Changing a minibinder against an archaeal halocyanin domain protein

The target is a halocyanin domain protein from Archaea.

Target sequence: MDTATRRQLLSGIGATAVVGVAGCTSQGAETAESGPYDGVLGRANNVDAESVTDRTDAESVTVSVGVGQQGFAFGPAAVQVSPGTTVTWEWTGEGGGHNIVEDAENPAFTSKLRAEAGHTFEHTFSDPGVYTYYCSPHRGYGMIGVVEVIAE

Starting binder sequence: ESKYLKLFKQMAEKDNSENAYYHYEAFKDLPDDEESEKIQRDEMKMFIRREGISEEEFLKLFKELEQ

Co-folded model of the target and the binder:
Amino acid sequence: MDTATRRQLLSGIGATAVVGVAGCTSQGAETAESGPYDGVLGRANNVDAESVTDRTDAESVTVSVGVGQQGFAFGPAAVQVSPGTTVTWEWTGEGGGHNIVEDAENPAFTSKLRAEAGHTFEHTFSDPGVYTYYCSPHRGYGMIGVVEVIAE
Amino acid sequence: ESKYLKLFKQMAEKDNSENAYYHYEAFKDLPDDEESEKIQRDEMKMFIRREGISEEEFLKLFKELEQ
Repeated sequence: MDTATRRQLLSGIGATAVVGVAGCTSQGAETAESGPYDGVLGRANNVDAESVTDRTDAESVTVSVGVGQQGFAFGPAAVQVSPGTTVTWEWTGEGGGHNIVEDAENPAFTSKLRAEAGHTFEHTFSDPGVYTYYCSPHRGYGMIGVVEVIAE
Repeated sequence: ESKYLKLFKQMAEKDNSENAYYHYEAFKDLPDDEESEKIQRDEMKMFIRREGISEEEFLKLFKELEQ
């Protein structure tokens, strides 16, 4: 059965070990690996490459849970805040069940999994740093976000 | 373990599906109540559409799990 089930296109790719470096600093793949926050935003939905939302003047910030394509995004996906800012995640009701989990060995924040519009989860960020997080069931679809706490 | 959770686990292991694995991991610790099962059921419904699984194949897998 030679139905294109799994063409061996990849084996031809092996021979190209080329190099290709002639593309040099093509900003595609290299930018994704070296982009903001160690390339995390290159995997996230609802992000323009340079669209980090500055909220360092605010005492509180709201992030929508369940926006973008099929509801698999946070809005904004990346936000900058000052130490002491409370971030409130608010569910839109789109995209199914969502949670918020910090992408760290020992997460400092983890929400319950909920689907209902109007559900909220809050966390107050005290220490400067970059806090990457995701929605557990949808992280493979790019439901990823960042809170950066800027030292003043 | 709900039948939807078993399906996600089966697809993660058998088809080596990363997204099925993420769904299994997200749901395996949910409480055994109607709200949690509804979330899993609704998610499976959307998942099979996203992954291109036919209704016929889904119903066959679902029925086999009830054995």

All structures and binding effects described here are computed, not measured.

Step 1. The starting binder is the current lead, and changes are carried forward only when they improve on the lead. What do L5A, M46G and R50A do to it? Binder L5 (helix 1) and M46 (helix 3) make no lasting target contact, while R50 (helix 3) lies against target F72 and Y141 and hydrogen-bonds to Y141. Result: Predicted binding is reduced. A50 still touches both rings but cannot make the side-chain hydrogen bond. The pose shifts, and binder E43 gains a bond to the backbone of target G97. Glycine may also weaken helix 3.

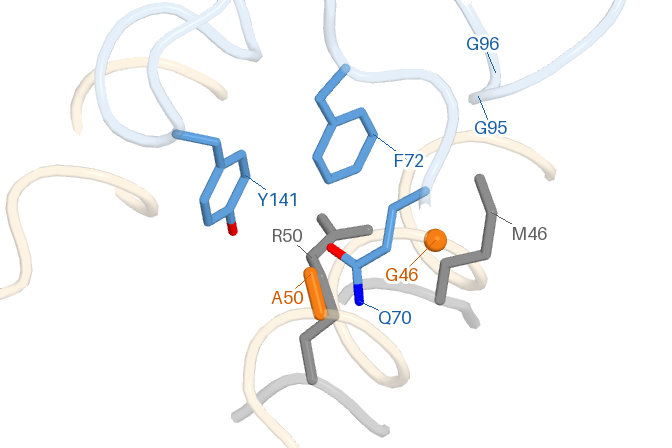
R50A and M46G near target F72, G95, G96 and Y141, with old side chains in gray, new ones in orange and target residues in blue. These views use one predicted model apiece and draw its polar contacts as dashes; a bond that most other predictions lack is treated as absent in the text.

Step 2. How does the current lead take Y22W, A26L and R50I? In helix 2, binder Y22 rests on target P137, R139 and G140, and A26 on S136 and P137. Binder R50 meets target F72 and Y141. Result: Predicted affinity is much lower, and no reliable binding pose emerges. Larger side chains at 22 and 26 may crowd the area around target P137.

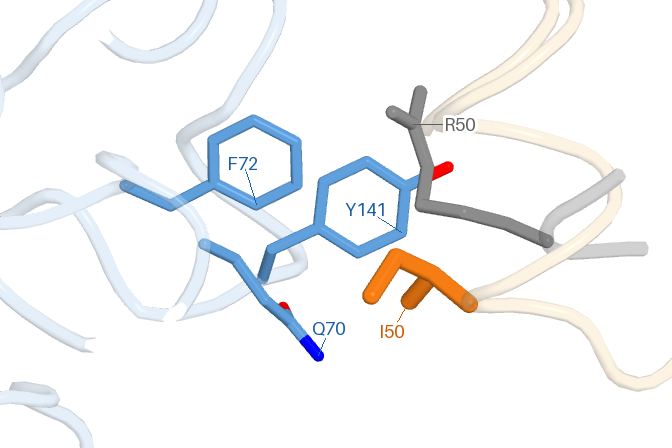
R50I beside target Q70, F72 and Y141.

Step 3. What follows from L30F, I39M and M46R? Binder L30, in a loop, grazes target L113. I39, in helix 3, sits against target L113 and A115, and M46 has no regular partner. Result: The modelled interface deteriorates sharply. F30 and M39 both contact target L113, and R46 reaches G95 and G96. Binder E43 bonds to the target G97 backbone but fits less closely against H138. These contacts do not explain so large a drop.

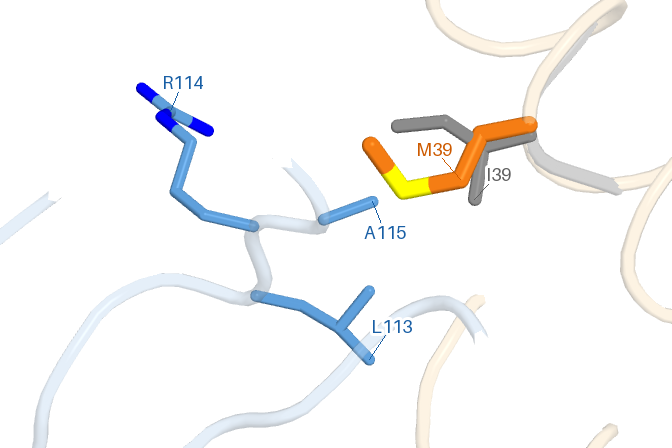
I39M near target L113, R114 and A115, with the old binder overlaid on the new pose.

Step 4. What about N19M, I39E and R50Q? Binder N19, in helix 2, leans on target Y141, which R50 also touches along with F72. Binder I39 covers target L113 and A115. Result: This is a far poorer predicted binder, with no dependable placement on the target. One plausible cost is putting a charged glutamate against the nonpolar target L113.

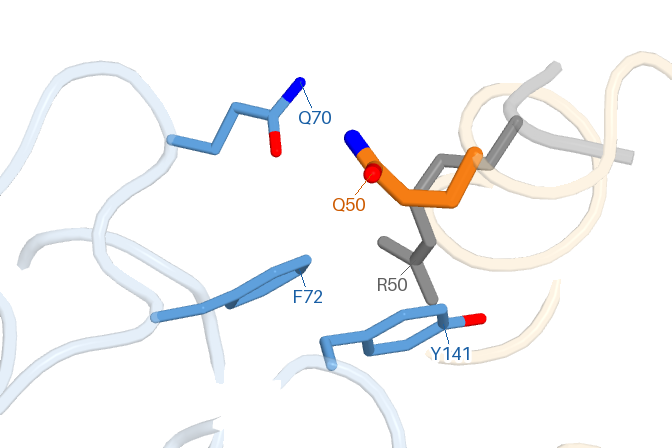
R50Q with target Q70, F72 and Y141.

Step 5. How do the nonpolar replacements N19L, H23I and I39F fare? Binder H23, in helix 2, hydrogen-bonds to the backbone of target P137 and touches P137 and Y141. Binder N19 meets target Y141, and I39 meets L113 and A115. Result: Predicted binding is essentially unchanged, so the current lead stays. I23 loses the hydrogen bond and only brushes its neighbors. However, L19 adds target G140, F39 spans G97, L113 and R114, and binder M46 reaches G95. The new packing may offset the lost bond.

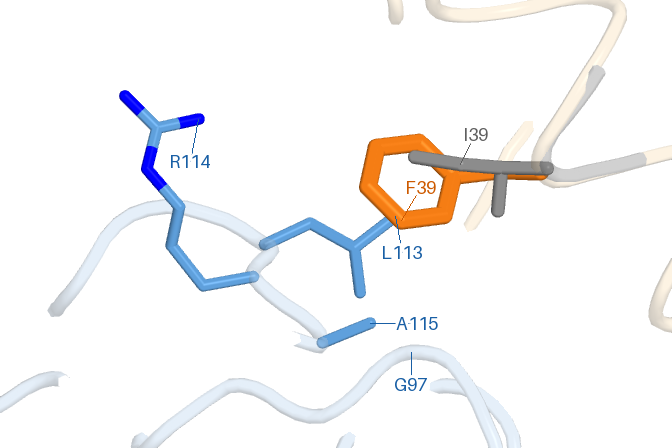
I39F among target G97, L113, R114 and A115, with the old binder superimposed on the new pose.

Step 6. What happens with L30M, E35D and I39K? Binder L30 lightly touches target L113, E35 (helix 3) skims R114, and I39 lies on L113 and A115. Result: The set is predicted to diminish binding greatly, and the model cannot settle on a pose. Lysine, like glutamate earlier, may be too polar for the patch around target L113.

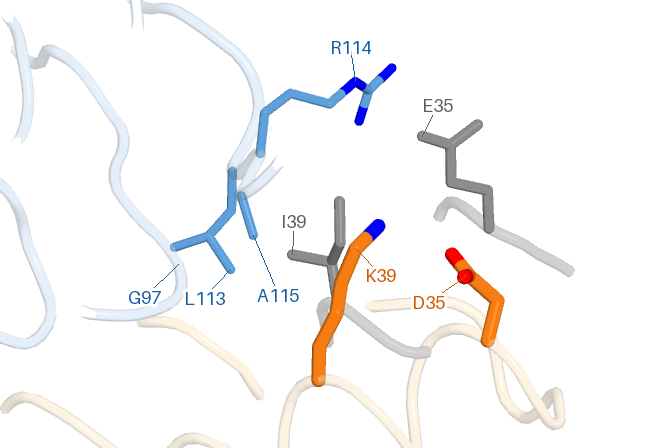
I39K and E35D near target G97, L113, R114 and A115.

Step 7. Where do N19F, E35Q and R50L lead? Binder N19 and R50 both contact target Y141, R50 also touches F72, and E35 only just reaches R114. Result: Predicted affinity is lower. In a shifted pose, F19 covers target G140 and Y141, Q35 grazes R114 and E116, and binder M46 meets G95. L50 stays against both target rings without the hydrogen bond to Y141. The added nonpolar contact apparently does not compensate for the rearrangement.

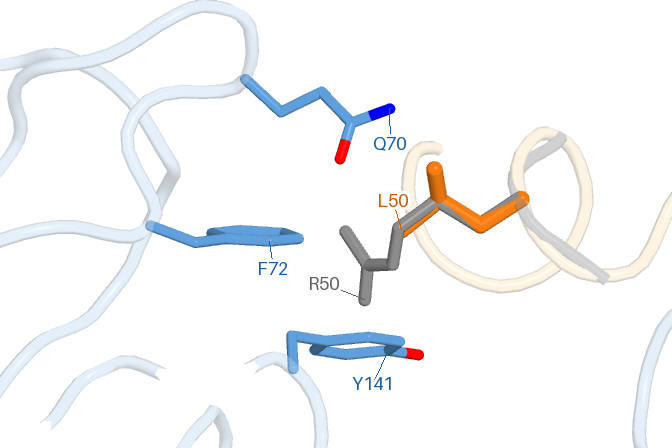
R50L beside target Q70, F72 and Y141, with the old binder placed over the new pose.

Step 8. What is the effect of shortening side chains with N19S, E35D and M46S? Binder N19 touches target Y141, E35 brushes R114, and M46 has no persistent contact. Result: The modelled interface deteriorates. S19 keeps target Y141, while D35 and S46 hold no steady contact. Little is lost at the interface, so the cause may be that serine and aspartate support helices poorly.

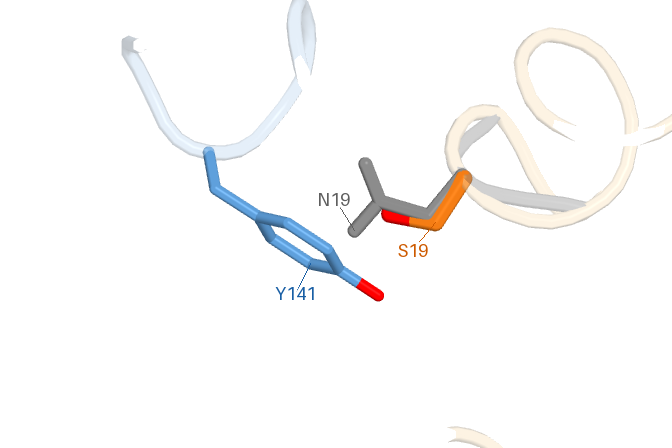
N19S next to target Y141, with the old binder aligned to the new pose.

Step 9. How does helix 3 respond to I39V, F47Y and R50E? Binder I39 rests on target L113 and A115, F47 grazes Y141, and R50 contacts F72 and bonds to Y141. Result: Predicted binding is greatly reduced. V39 only skims target G97 and L113, and Y47 remains marginal. E50 touches target Q70, F72 and Y141 without a hydrogen bond. Binder M46 gains target F72 and G95, while E43 bonds to G97 and loosens against H138. Valine may be too short to cover L113, and the charge reversal at 50 could also contribute.

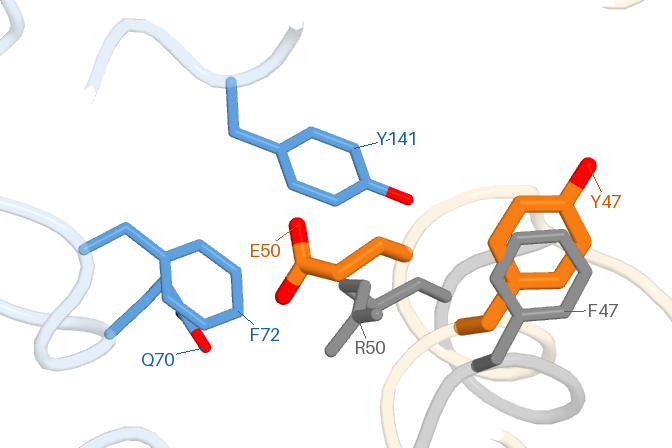
R50E and F47Y near target Q70, F72 and Y141.

Step 10. What comes of Y22K, R50F and E51D? Binder Y22 lies across target P137, R139 and G140, R50 meets F72 and Y141, and E51 (helix 3) has slight contact with Y141. Result: The variant is a much poorer predicted binder and has no trustworthy pose. Lysine at 22 would sit near target R139, so charge repulsion is one possible cause.

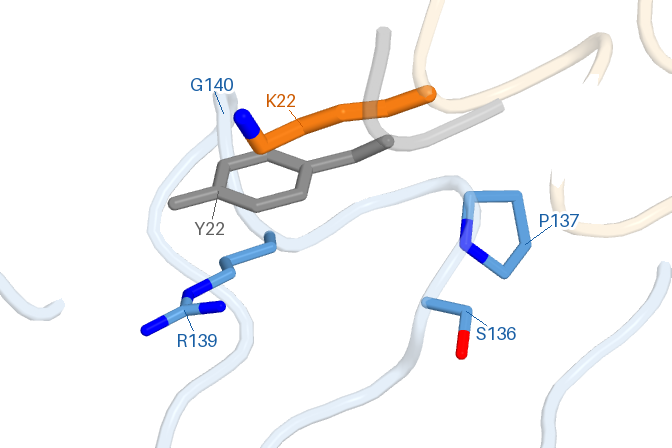
K22 replacing tyrosine in Y22K, beside target S136, P137, R139 and G140.

Step 11. What do Y22W, F27H and E35I bring? Binder Y22 contacts target P137, R139 and G140, F27 (helix 2) presses against L113, and E35 grazes R114. Result: Predicted affinity falls steeply, leaving the binder's position uncertain. Both variants containing W22 behave this way, which suggests that it is too bulky, although neither tests it alone.

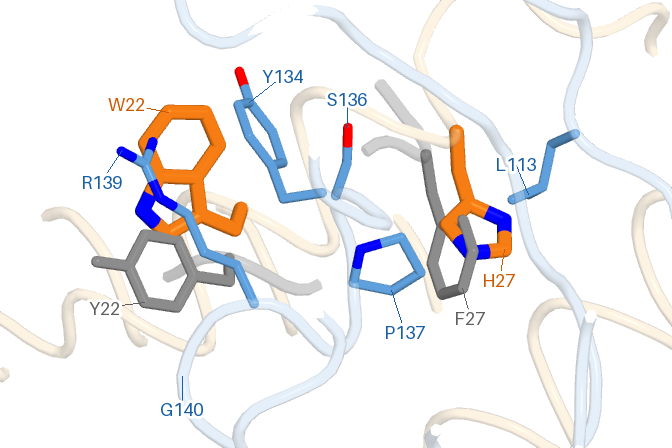
Y22W and F27H near target L113, P137, R139 and G140.

Step 12. How do Y22F, E43R and R50K play out? Binder E43, in helix 3, nestles against target H138 and hydrogen-bonds to it. Binder Y22 lies on target P137, R139 and G140, and R50 on F72 and Y141. Result: These changes are predicted to diminish binding severely, and no convincing complex forms. The changes at 22 and 50 are conservative, so suspicion falls on R43, which is long, positive and perhaps ill suited to the space beside target H138.

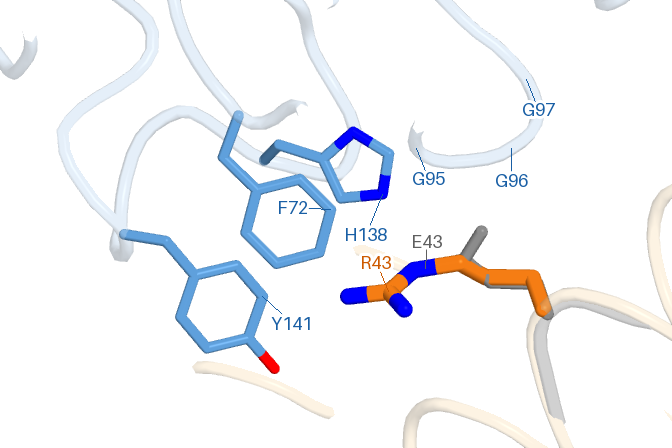
E43R near target G96, G97 and H138, with the variant overlaid on the earlier design's pose.

Step 13. What happens around target Y141 with N19M, H23M and E51Y? Binder N19 and H23 contact that ring, E51 brushes it, and H23 also bonds to the target P137 backbone. Result: Predicted binding is sharply reduced, with no reliable pose. Methionine cannot replace the histidine's hydrogen bond, but step 5 tolerates that loss, so crowding around Y141 may also matter.

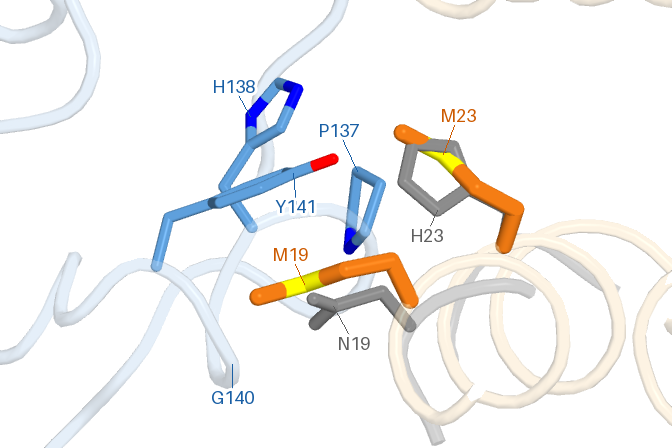
H23M and N19M beside target P137, H138, G140 and Y141.

Step 14. What results from H23Q, K38E and M46K? Binder H23 touches target P137 and Y141 and bonds to the P137 backbone, while K38 and M46, both in helix 3, lack stable contacts. Result: The modelled interface deteriorates greatly. Q23 keeps the backbone bond but loses the ring's packing, E38 finds no partner, and K46 skims target G96. The bond alone seems insufficient, though the altered charges may share the blame.

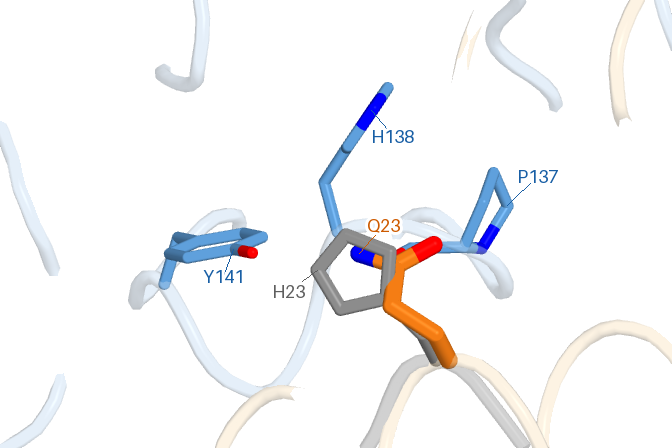
H23Q near target P137, H138 and Y141, with the old binder laid over the new pose.

Step 15. How does the current lead handle F27H, E35Q and I39F? Binder F27 and I39 share target L113, I39 also meets A115, and E35 grazes R114. Result: This is a poorer predicted binder. H27 still touches target L113, F39 covers G97, L113 and A115, and Q35 loses contact. Binder M46 reaches target G96 and E43 bonds to G97, but A26 eases away from S136 and E43 from H138. Since step 5 tolerates F39, the more polar ring at 27 is a plausible cause.

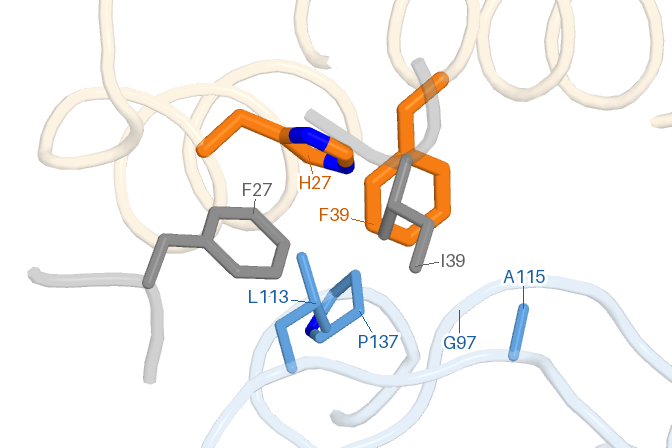
I39F and F27H with target G97, L113, A115 and P137.

Step 16. What about N19F, I39R and E51Q? Binder N19 rests on target Y141, E51 lightly touches it, and I39 lies against L113 and A115. Result: Predicted affinity is far lower, and the pose is unresolved. Every variant with a charge at 39 ends this way, which points to a need for a nonpolar partner for target L113. Arginine might also repel target R114.

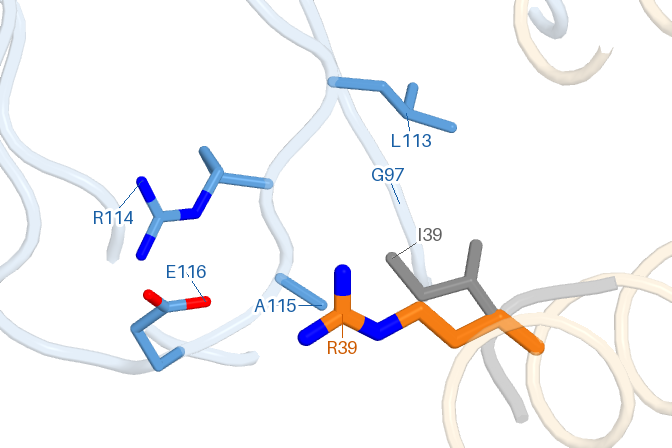
I39R among target G97, L113, R114, A115 and E116.

Step 17. What do I39M, M46Y and R50A do together? Binder I39 contacts target L113 and A115, M46 has no steady partner, and R50 touches F72 and Y141, bonding to the latter. Result: The combination is predicted to boost binding greatly and becomes the current lead. Y46 lies against target F72, G95 and G96, M39 against L113 and R114, and A50 against F72 and Y141. Binder E51 now packs against target Y141 as H23 leaves it, and E43 bonds to the G97 backbone while loosening against H138. M39 and A50 each appear in an earlier, poorer variant, so Y46 is the likeliest contributor, though it is not isolated. Its flat ring suits exposed glycine backbone, and the small A50 may give it room.

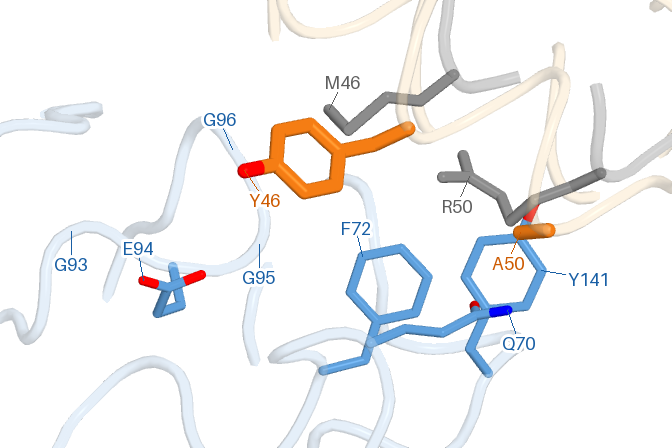
R50A and M46Y beside target Q70, F72, E94, G95, G96 and Y141.

Step 18. With M39, Y46 and A50 in place, what do Y22D, E43S and L61R do? Binder Y22 rests on target P137, R139 and G140, E43 hydrogen-bonds to H138 and the G97 backbone, and L61 (helix 4) makes no lasting contact. Result: Predicted binding is improved, and all three changes join the current lead. D22 retains only target P137, S43 keeps the G97 bond, and R61 stays off the interface. Binder H23 now bonds to target H138, Y46 bonds to E94, and M39 reaches G97, while A26 loses S136 and F27 loses a contact with P137. Smaller side chains may let the helices settle closer, and D22 may complement target R139, although no salt bridge appears.

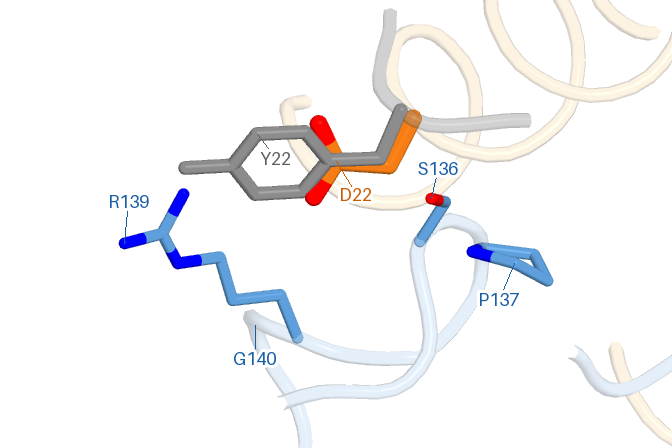
Y22D near target S136, P137, R139 and G140.

The best design overall comes from step 18 and carries Y22D, I39M, E43S, M46Y, R50A and L61R. Its modelled interface is confident, and its predicted binding is far better than that of the starting design.

Final binder sequence: ESKYLKLFKQMAEKDNSENAYDHYEAFKDLPDDEESEKMQRDSMKYFIRAEGISEEEFLKRFKELEQ

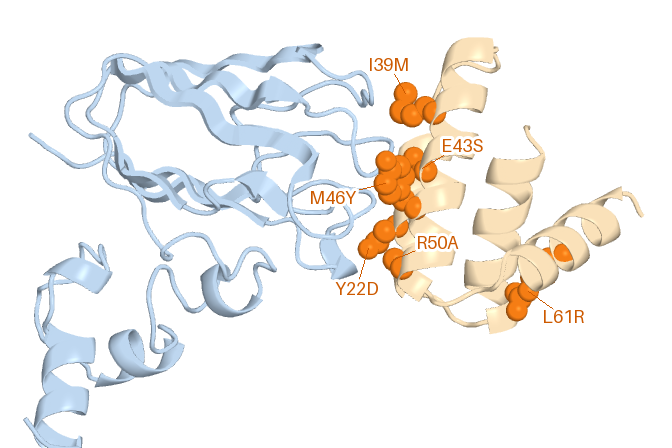
The final complex, with the target in pale blue, the binder in pale orange and the side chains that differ from the start as orange spheres.

The predictions favor an interface carried by binder helices 2 and 3, although every step combines changes and individual preferences remain inferences. On helix 3, they favor tyrosine at 46, lying over target F72 and the E94 to G96 loop and bonding to E94. Alanine suits 50 in its company, and E51 supplies a hydrogen bond to target Y141. Position 43 does well with a small polar side chain that bonds to the target G97 backbone. Target L113 calls for sizeable nonpolar partners, here binder F27 and M39.

On helix 2, the predictions favor histidine at 23, which packs against target P137 and bonds to both its backbone and H138. Compact D22 and A26 also meet P137, and N19 rests against target Y141.

The predictions weigh against any charge at 39, positive side chains at 22, 43 or 46, tryptophan at 22, and glycine or serine at 46. Binder E35 remains close to the like-charged target E116, a possible liability, but no variant that replaces it improves predicted binding.